User: A lone tryptophan marks one edge of a binding site on an acetyltransferase from Leekyejoonella antrihumi. How does this minibinder sit there?

Target: MQRLYIVGCGGFGREVHDIVNAENEVSPTWEFAGYIDDTPSEENLRLVSRRGAQVVGGIAHALELQPAHFVIGIGTGRIRESVATRLEAAGWMSAVLVHPAASLGADVELGPGSVICAGARLTTNITLGHHVHININSTVGHDSTFDSYATVNPLAAISGGVSVGERSMVGTHAAILQNLNVGVDSIVGAGSLVTKSVPDNTVVKGVPAR

Starting binder: MSRIYRSLSPEERRRYRRLVREALRELRAEGRDVSRITVTLYRILGQSPGSYSLVQRYVLADGSVLSKVFDNS

The two are predicted to dock like this:
Amino acid sequence: MQRLYIVGCGGFGREVHDIVNAENEVSPTWEFAGYIDDTPSEENLRLVSRRGAQVVGGIAHALELQPAHFVIGIGTGRIRESVATRLEAAGWMSAVLVHPAASLGADVELGPGSVICAGARLTTNITLGHHVHININSTVGHDSTFDSYATVNPLAAISGGVSVGERSMVGTHAAILQNLNVGVDSIVGAGSLVTKSVPDNTVVKGVPAR
Amino acid sequence: MSRIYRSLSPEERRRYRRLVREALRELRAEGRDVSRITVTLYRILGQSPGSYSLVQRYVLADGSVLSKVFDNS
Repeated sequence: MQRLYIVGCGGFGREVHDIVNAENEVSPTWEFAGYIDDTPSEENLRLVSRRGAQVVGGIAHALELQPAHFVIGIGTGRIRESVATRLEAAGWMSAVLVHPAASLGADVELGPGSVICAGARLTTNITLGHHVHININSTVGHDSTFDSYATVNPLAAISGGVSVGERSMVGTHAAILQNLNVGVDSIVGAGSLVTKSVPDNTVVKGVPAR
Repeated sequence: MSRIYRSLSPEERRRYRRLVREALRELRAEGRDVSRITVTLYRILGQSPGSYSLVQRYVLADGSVLSKVFDNS
């Protein structure tokens, strides 16, 4: 079994912990070693303790430990990039999590640190970079690519041939039509319908998104 | 045949097939139904250039899932 820490003890970090438990239930893989969080709230500390777990310290403390596996349970791609850069430079290993209730088609490639949540439906010829999140019940059409630190939020519908750039976020319940590109550092607003490509550093929202 | 499978060396393909046969044998011995099992191969890229793990993902008729992992190193 591999020692594993979860970075971030907020709501999504605790959901990631549920993925770790679900994977272990099917096939013992991870020895959960605790949460890492620089600024845990009092409420999050209480909720972590309720699960019989603890926050062992922040990133600086983690860098004093013997390198282990980690996964980032923080929804902001730029924050994941900052955390991953520090831990990986110190020899830490970026875990990949795939919930047993997710489905994957043929020719899927997952970069280190990526997390595939329950009910996510990846189809065929999908490529994820590093630390990409594909959240609960989202769908990813054929031949789509997600660059490092991209975030696909719950219930998003990604059509075929879509690219999503580095650190970009696809909001909850958004839809992206086929053969469109979302640039780097861009945001697709929750509930929006993307009908044309989104440039870099752009926020779009609405139906149709603009 | 998947693009990932076709990219494997002859030795890697033999190992893949052996592991699938072993996994199916183990599942039958446990009393599991393997008649409608789906085996999907996906790749987890490593942090070092050229390194990766291959994952054999088995989906059984009852919807349960298990995975077997092997590295290219």

Reply: The binder's first strand pairs with the target's Val108 and Leu110, and the following loop reaches that tryptophan, Trp92. Its first helix meets the target's Asp107, while its other strands face the loop around Pro100. All structures and binding effects here are computed, not measured.

User: What does T40V+L66A+D71T do?

Reply: It is expected to enhance affinity, and becomes the incumbent. On the binder's first strand, Thr40 only grazes the target's Leu104, whereas Val40 packs against it, plausibly because a methyl suits leucine better than a hydroxyl does. Binder positions 66 and 71 contribute little contact either way, though its Val65 now meets the target's Val26. No single mutation can be credited.

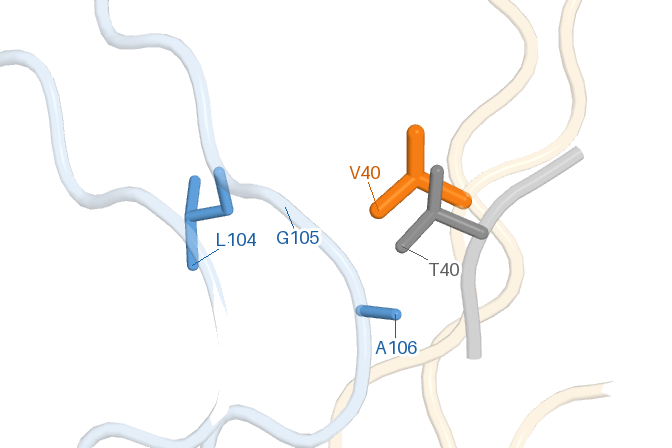
T40V beside the target's Leu104, Gly105 and Ala106, with the old side chain gray, the new one orange and target residues blue. Dashes in these pictures mark polar contacts in a single prediction; the text counts only contacts that most of the models share.

User: How about R43I, further along that strand?

Reply: Predicted affinity decreases. Ile43 preserves the strand pairing and packs on the target's Glu109, but cannot form arginine's salt bridge to it, a likely cost. The binder's Arg3 and Ile4 also lose backbone hydrogen bonds to the target's Asp107, although Arg3 gains a salt bridge there.

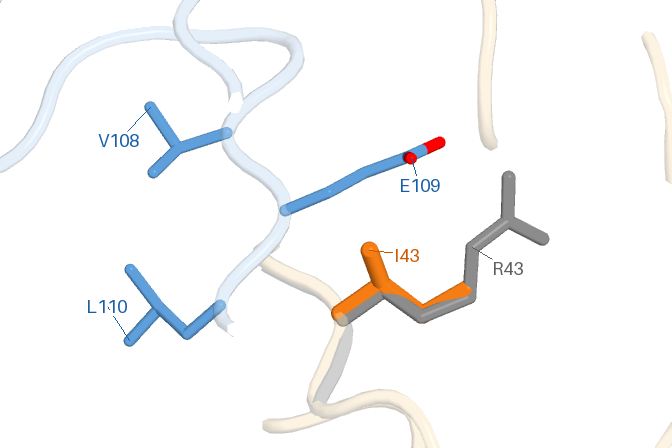
R43I with the target's Val108, Glu109 and Leu110.

User: And Q47V+R57Y?

Reply: The pair is strongly disfavored by the calculation, with no reliable pose. In the incumbent, Gln47 in the loop hydrogen-bonds to the target's Trp92 and Ser94, and Arg57 on the second strand to the backbone of the target's His99, Pro100 and Ala102. Neither replacement could reproduce those bonds, but their effects cannot be separated.

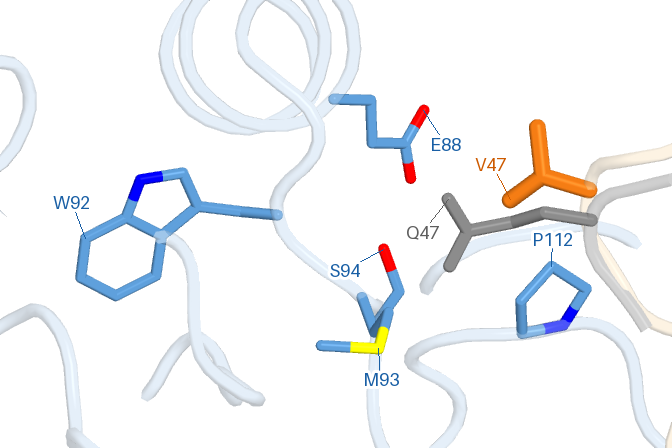
Q47V near the target's Trp92, Met93, Ser94 and Pro112.

User: What happens with S67I, on the third strand?

Reply: This design is predicted to bind worse. Ser67 just brushes the target's Val26 and Ser27. Ile67 packs on Val26, but the binder's Val65 loses its own contact there, so the added bulk may merely displace an existing interaction.

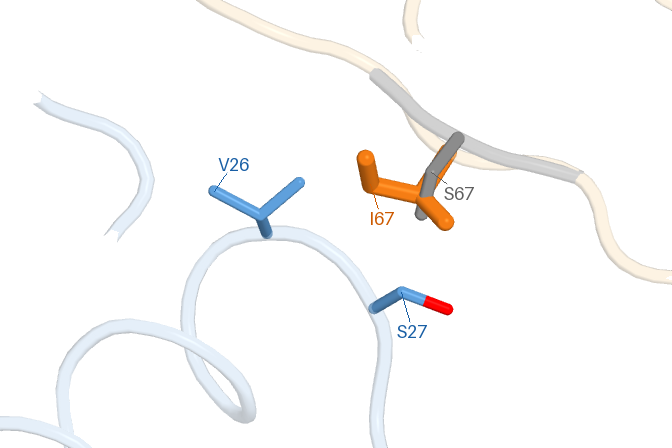
S67I opposite the target's Val26 and Ser27.

User: Where does R43L+A66L land?

Reply: It is expected to be a weaker binder. Leu43, like isoleucine, keeps the pairing but forfeits the salt bridge to the target's Glu109, again suggesting that charge matters. Leu66 makes as little contact as alanine, and the binder's Gln47 stops packing on the target's Met93.

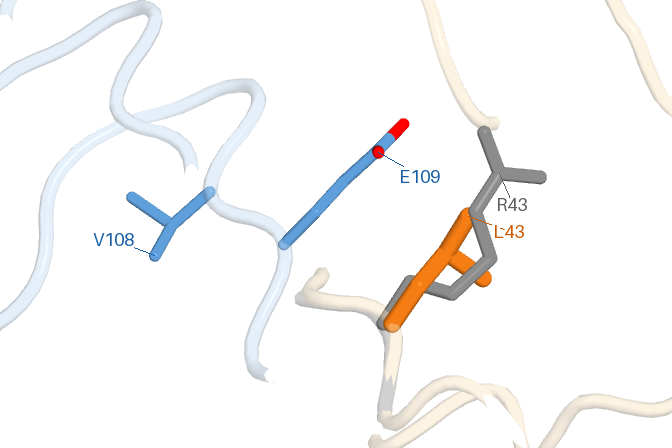
R43L beside the target's Val108 and Glu109.

User: What about R43V+Q47L?

Reply: Predicted affinity decreases sharply, and the binder has no dependable placement. Valine cannot supply the salt bridge to the target's Glu109, nor leucine the hydrogen bonds to its Trp92 and Ser94. The combined loss may be responsible, but there are no new contacts to check.

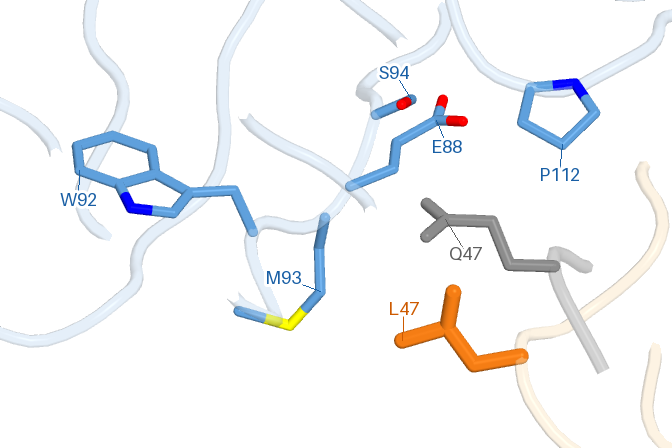
Q47L among the target's Glu88, Trp92, Ser94 and Pro112.

User: How does R3P+Y42W fare?

Reply: It is expected to reduce affinity greatly, leaving the pose uncertain. The incumbent's Arg3, in the first helix, hydrogen-bonds to the target's Asp107 and Asn125, and its Tyr42 nestles against the target's Val98, Leu104, Val108 and Leu110. Proline lacks both arginine's polar tip and a backbone NH, while tryptophan may overfill that hydrophobic patch. Either could be at fault.

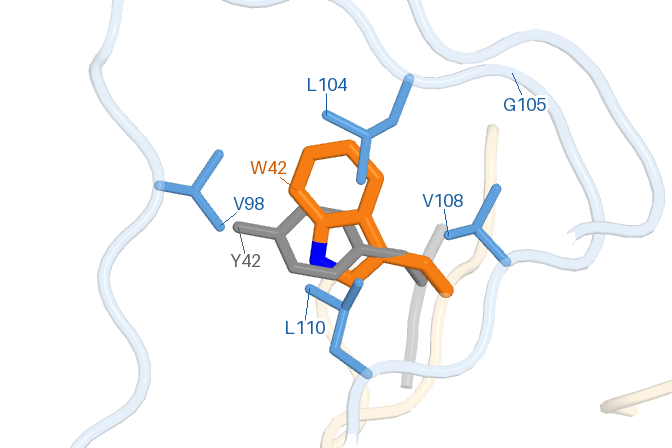
Y42W with the target's Val98, Leu104, Val108 and Leu110.

User: And L45R+V65I?

Reply: The calculation favors this design, which takes over as incumbent. Arg45 retains leucine's backbone pairing with the target's Leu110 and adds a hydrogen bond to the backbone of its Leu128, a reach that suits a long polar side chain. Ile65 touches the target's Val26 and Pro100 more lightly than valine, while the binder's Gln47 and Arg57 gain packing on the target's Ser94 and Pro100, respectively. The new bond may help, but it is not isolated.

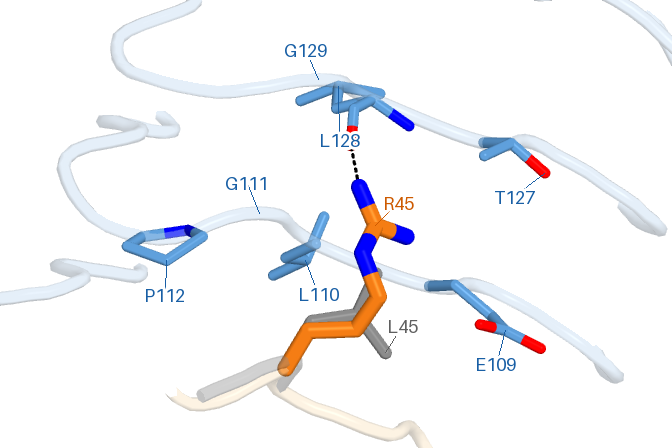
L45R near the target's Leu110, Gly111, Pro112 and Leu128.

User: What does Y42E+R45L give?

Reply: A far weaker binder is expected, and no trustworthy pose emerges. Leu45 cannot make arginine's bond to the target's Leu128, but earlier designs dock with leucine there. Suspicion therefore falls on Glu42, which would replace an aromatic ring with a charge against hydrophobic target residues.

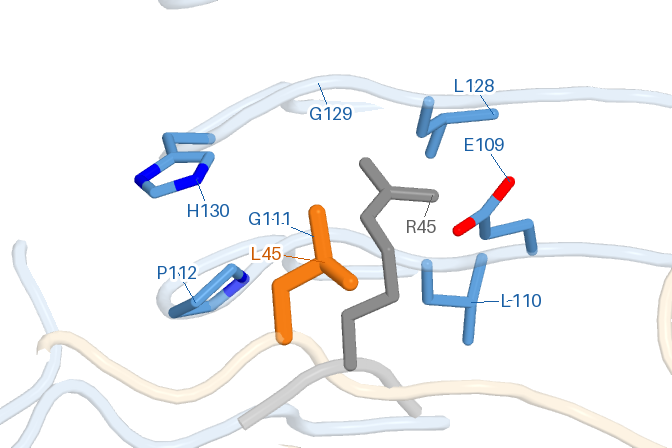
R45L alongside the target's Leu110, Pro112 and Leu128.

User: What is the effect of R45W+Q47S?

Reply: Predicted affinity decreases. Trp45 hydrogen-bonds to the target's Glu109 and packs from Leu110 to Pro112, but gives up the Leu128 bond. The shorter Ser47 still reaches the target's Met93 and Ser94 but misses Trp92 and Pro112. The binder's N-terminal residues gain contacts, while its Val40, Tyr42 and Arg57 each lose one, suggesting that the interface shifts at a net cost.

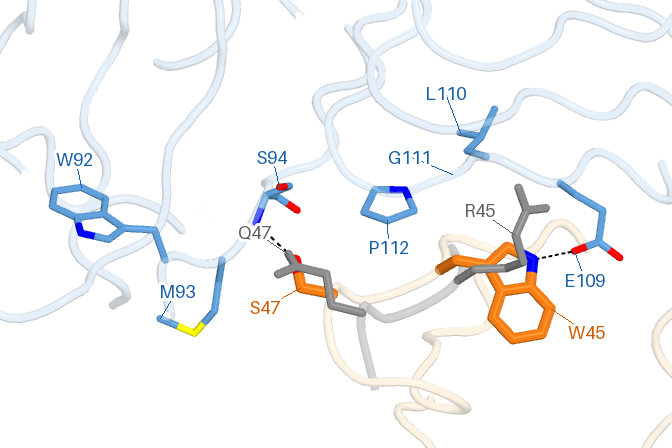
R45W+Q47S with the target's Trp92 to Ser94 and Glu109 to Pro112.

User: How about V20R, in the second helix?

Reply: It is predicted to bind better and is carried forward as the incumbent. Neither valine nor arginine makes lasting contact with the target here, so the contacts do not explain the gain.

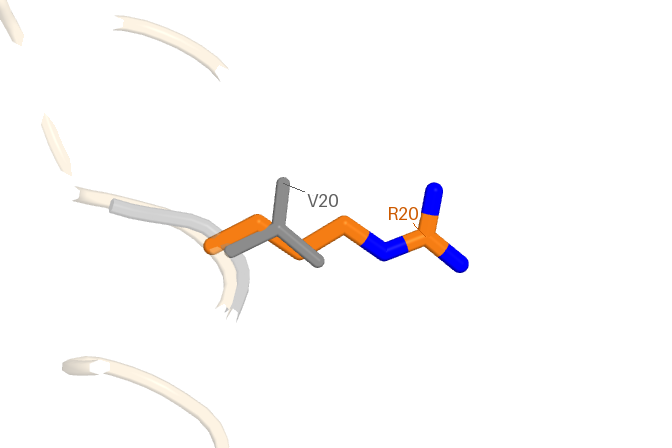
V20R, with no target residue close enough to be drawn.

User: And I4K, in the first helix?

Reply: This mutation is expected to reduce affinity substantially. Ile4 packs on the target's Asp107 and bonds to it through the backbone, whereas Lys4 rests on the target's Ala106 and forms no salt bridge. The binder's Arg3 loses its hold on the target's Asp107 and Asn125. The helix appears to slip, and new contacts from the binder's Ser7 and Arg57, including an Arg57 salt bridge to the target's Glu23, seemingly fail to compensate.

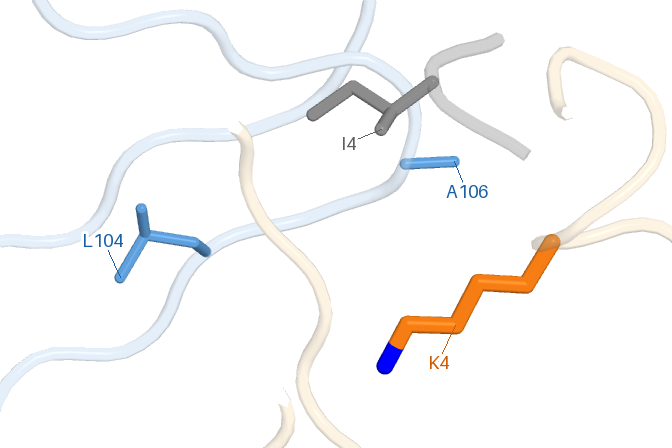
I4K near the target's Leu104 and Ala106.

User: What happens with L24K+Y42V?

Reply: This design is predicted to bind much worse. Val42 still touches the target's Val108 and Leu110 but falls short of Val98 and Leu104, and the binder's Arg57 loses its bond to the target's His99. Underfilling the patch is a plausible cause. Binder position 24 stays off the interface, though lysine there could disturb the fold.

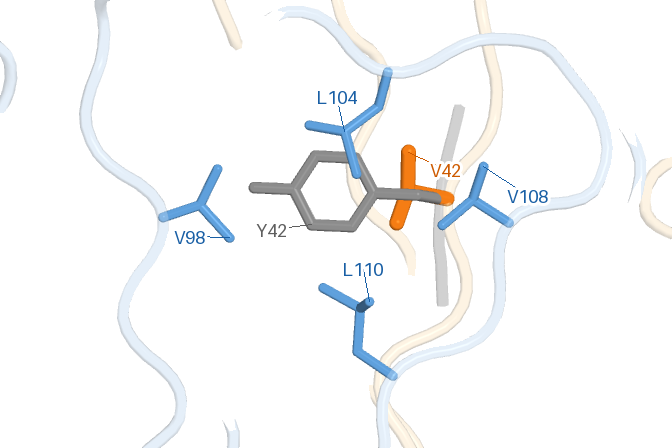
Y42V facing the target's Val98, Leu104, Val108 and Leu110.

User: How does L41I+Q47M compare?

Reply: Predicted affinity increases, making this the incumbent. Met47 gives up glutamine's hydrogen bonds and its contact with the target's Met93, keeps packing on Ser94 and Pro112, and newly reaches Glu88. Those bonds are thus dispensable in this design, and a long, unbranched shape may matter more than polarity. Ile41, like leucine, only skims the target, but its share of the gain is unknown.

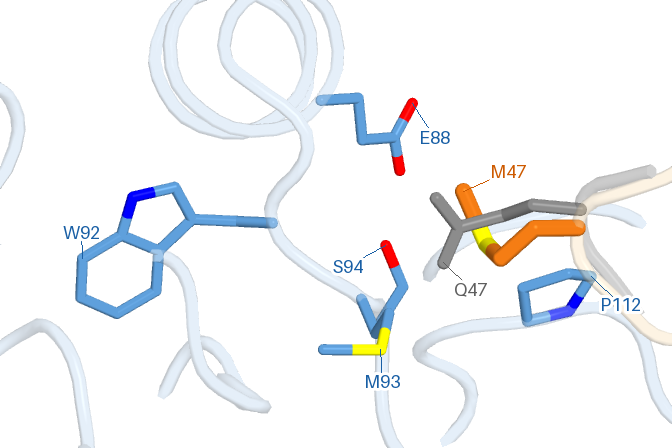
Q47M among the target's Glu88, Trp92, Ser94 and Pro112.

User: And S2A+Y42P?

Reply: The calculation heavily disfavors it and settles on no convincing pose. The binder's Ser2 scarcely meets the target, so Pro42 is the likelier cause: it removes the aromatic ring and could distort the pairing strand.

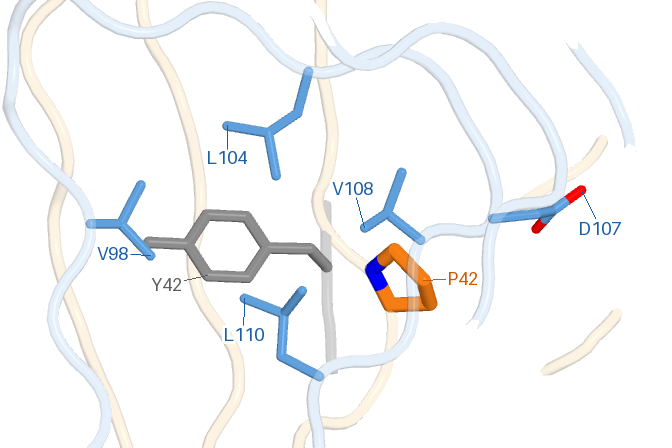
Y42P with the target's Val98, Leu104, Val108 and Leu110.

User: Which design is best overall?

Reply: The one carrying V20R+T40V+L41I+L45R+Q47M+V65I+L66A+D71T. It is predicted to bind far better than the starting design, with a confidently modelled interface.

Final binder: MSRIYRSLSPEERRRYRRLRREALRELRAEGRDVSRITVVIYRIRGMSPGSYSLVQRYVLADGSIASKVFTNS

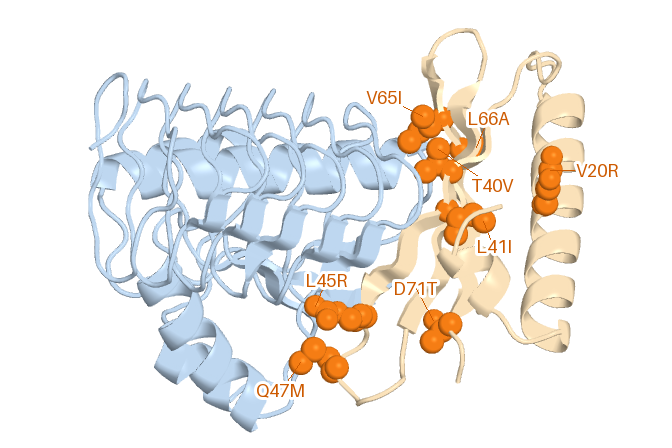
The whole final complex, with the target pale blue, the binder pale orange and side chains that differ from the start as orange spheres.

User: What does this target want from a binder?

Reply: The predictions favor a strand whose positions 43 and 45 pair with the target's Val108 and Leu110. Tyr42 fills the adjacent hydrophobic patch, supported by Val40 and Ile44 against the target's Leu104 and Val96. Every design replacing that tyrosine fares far worse, though each carries a second mutation. Arginine suits binder position 43, opposite the target's Glu109, and position 45, within reach of its Leu128 backbone. Position 47 appears to need a long, unbranched side chain, with methionine in the best design.

Around that strand, the predictions favor keeping the binder's Arg3 and Ile4 against the target's Asp107, Arg57 along the target's His99 to Ala102, and a branched hydrophobic residue at binder position 65 against the target's Val26 and Pro100. They argue against aliphatic replacements at binder position 43, lysine at 4 and isoleucine at 67, and more tentatively against short or branched residues at 47 and tryptophan at 45.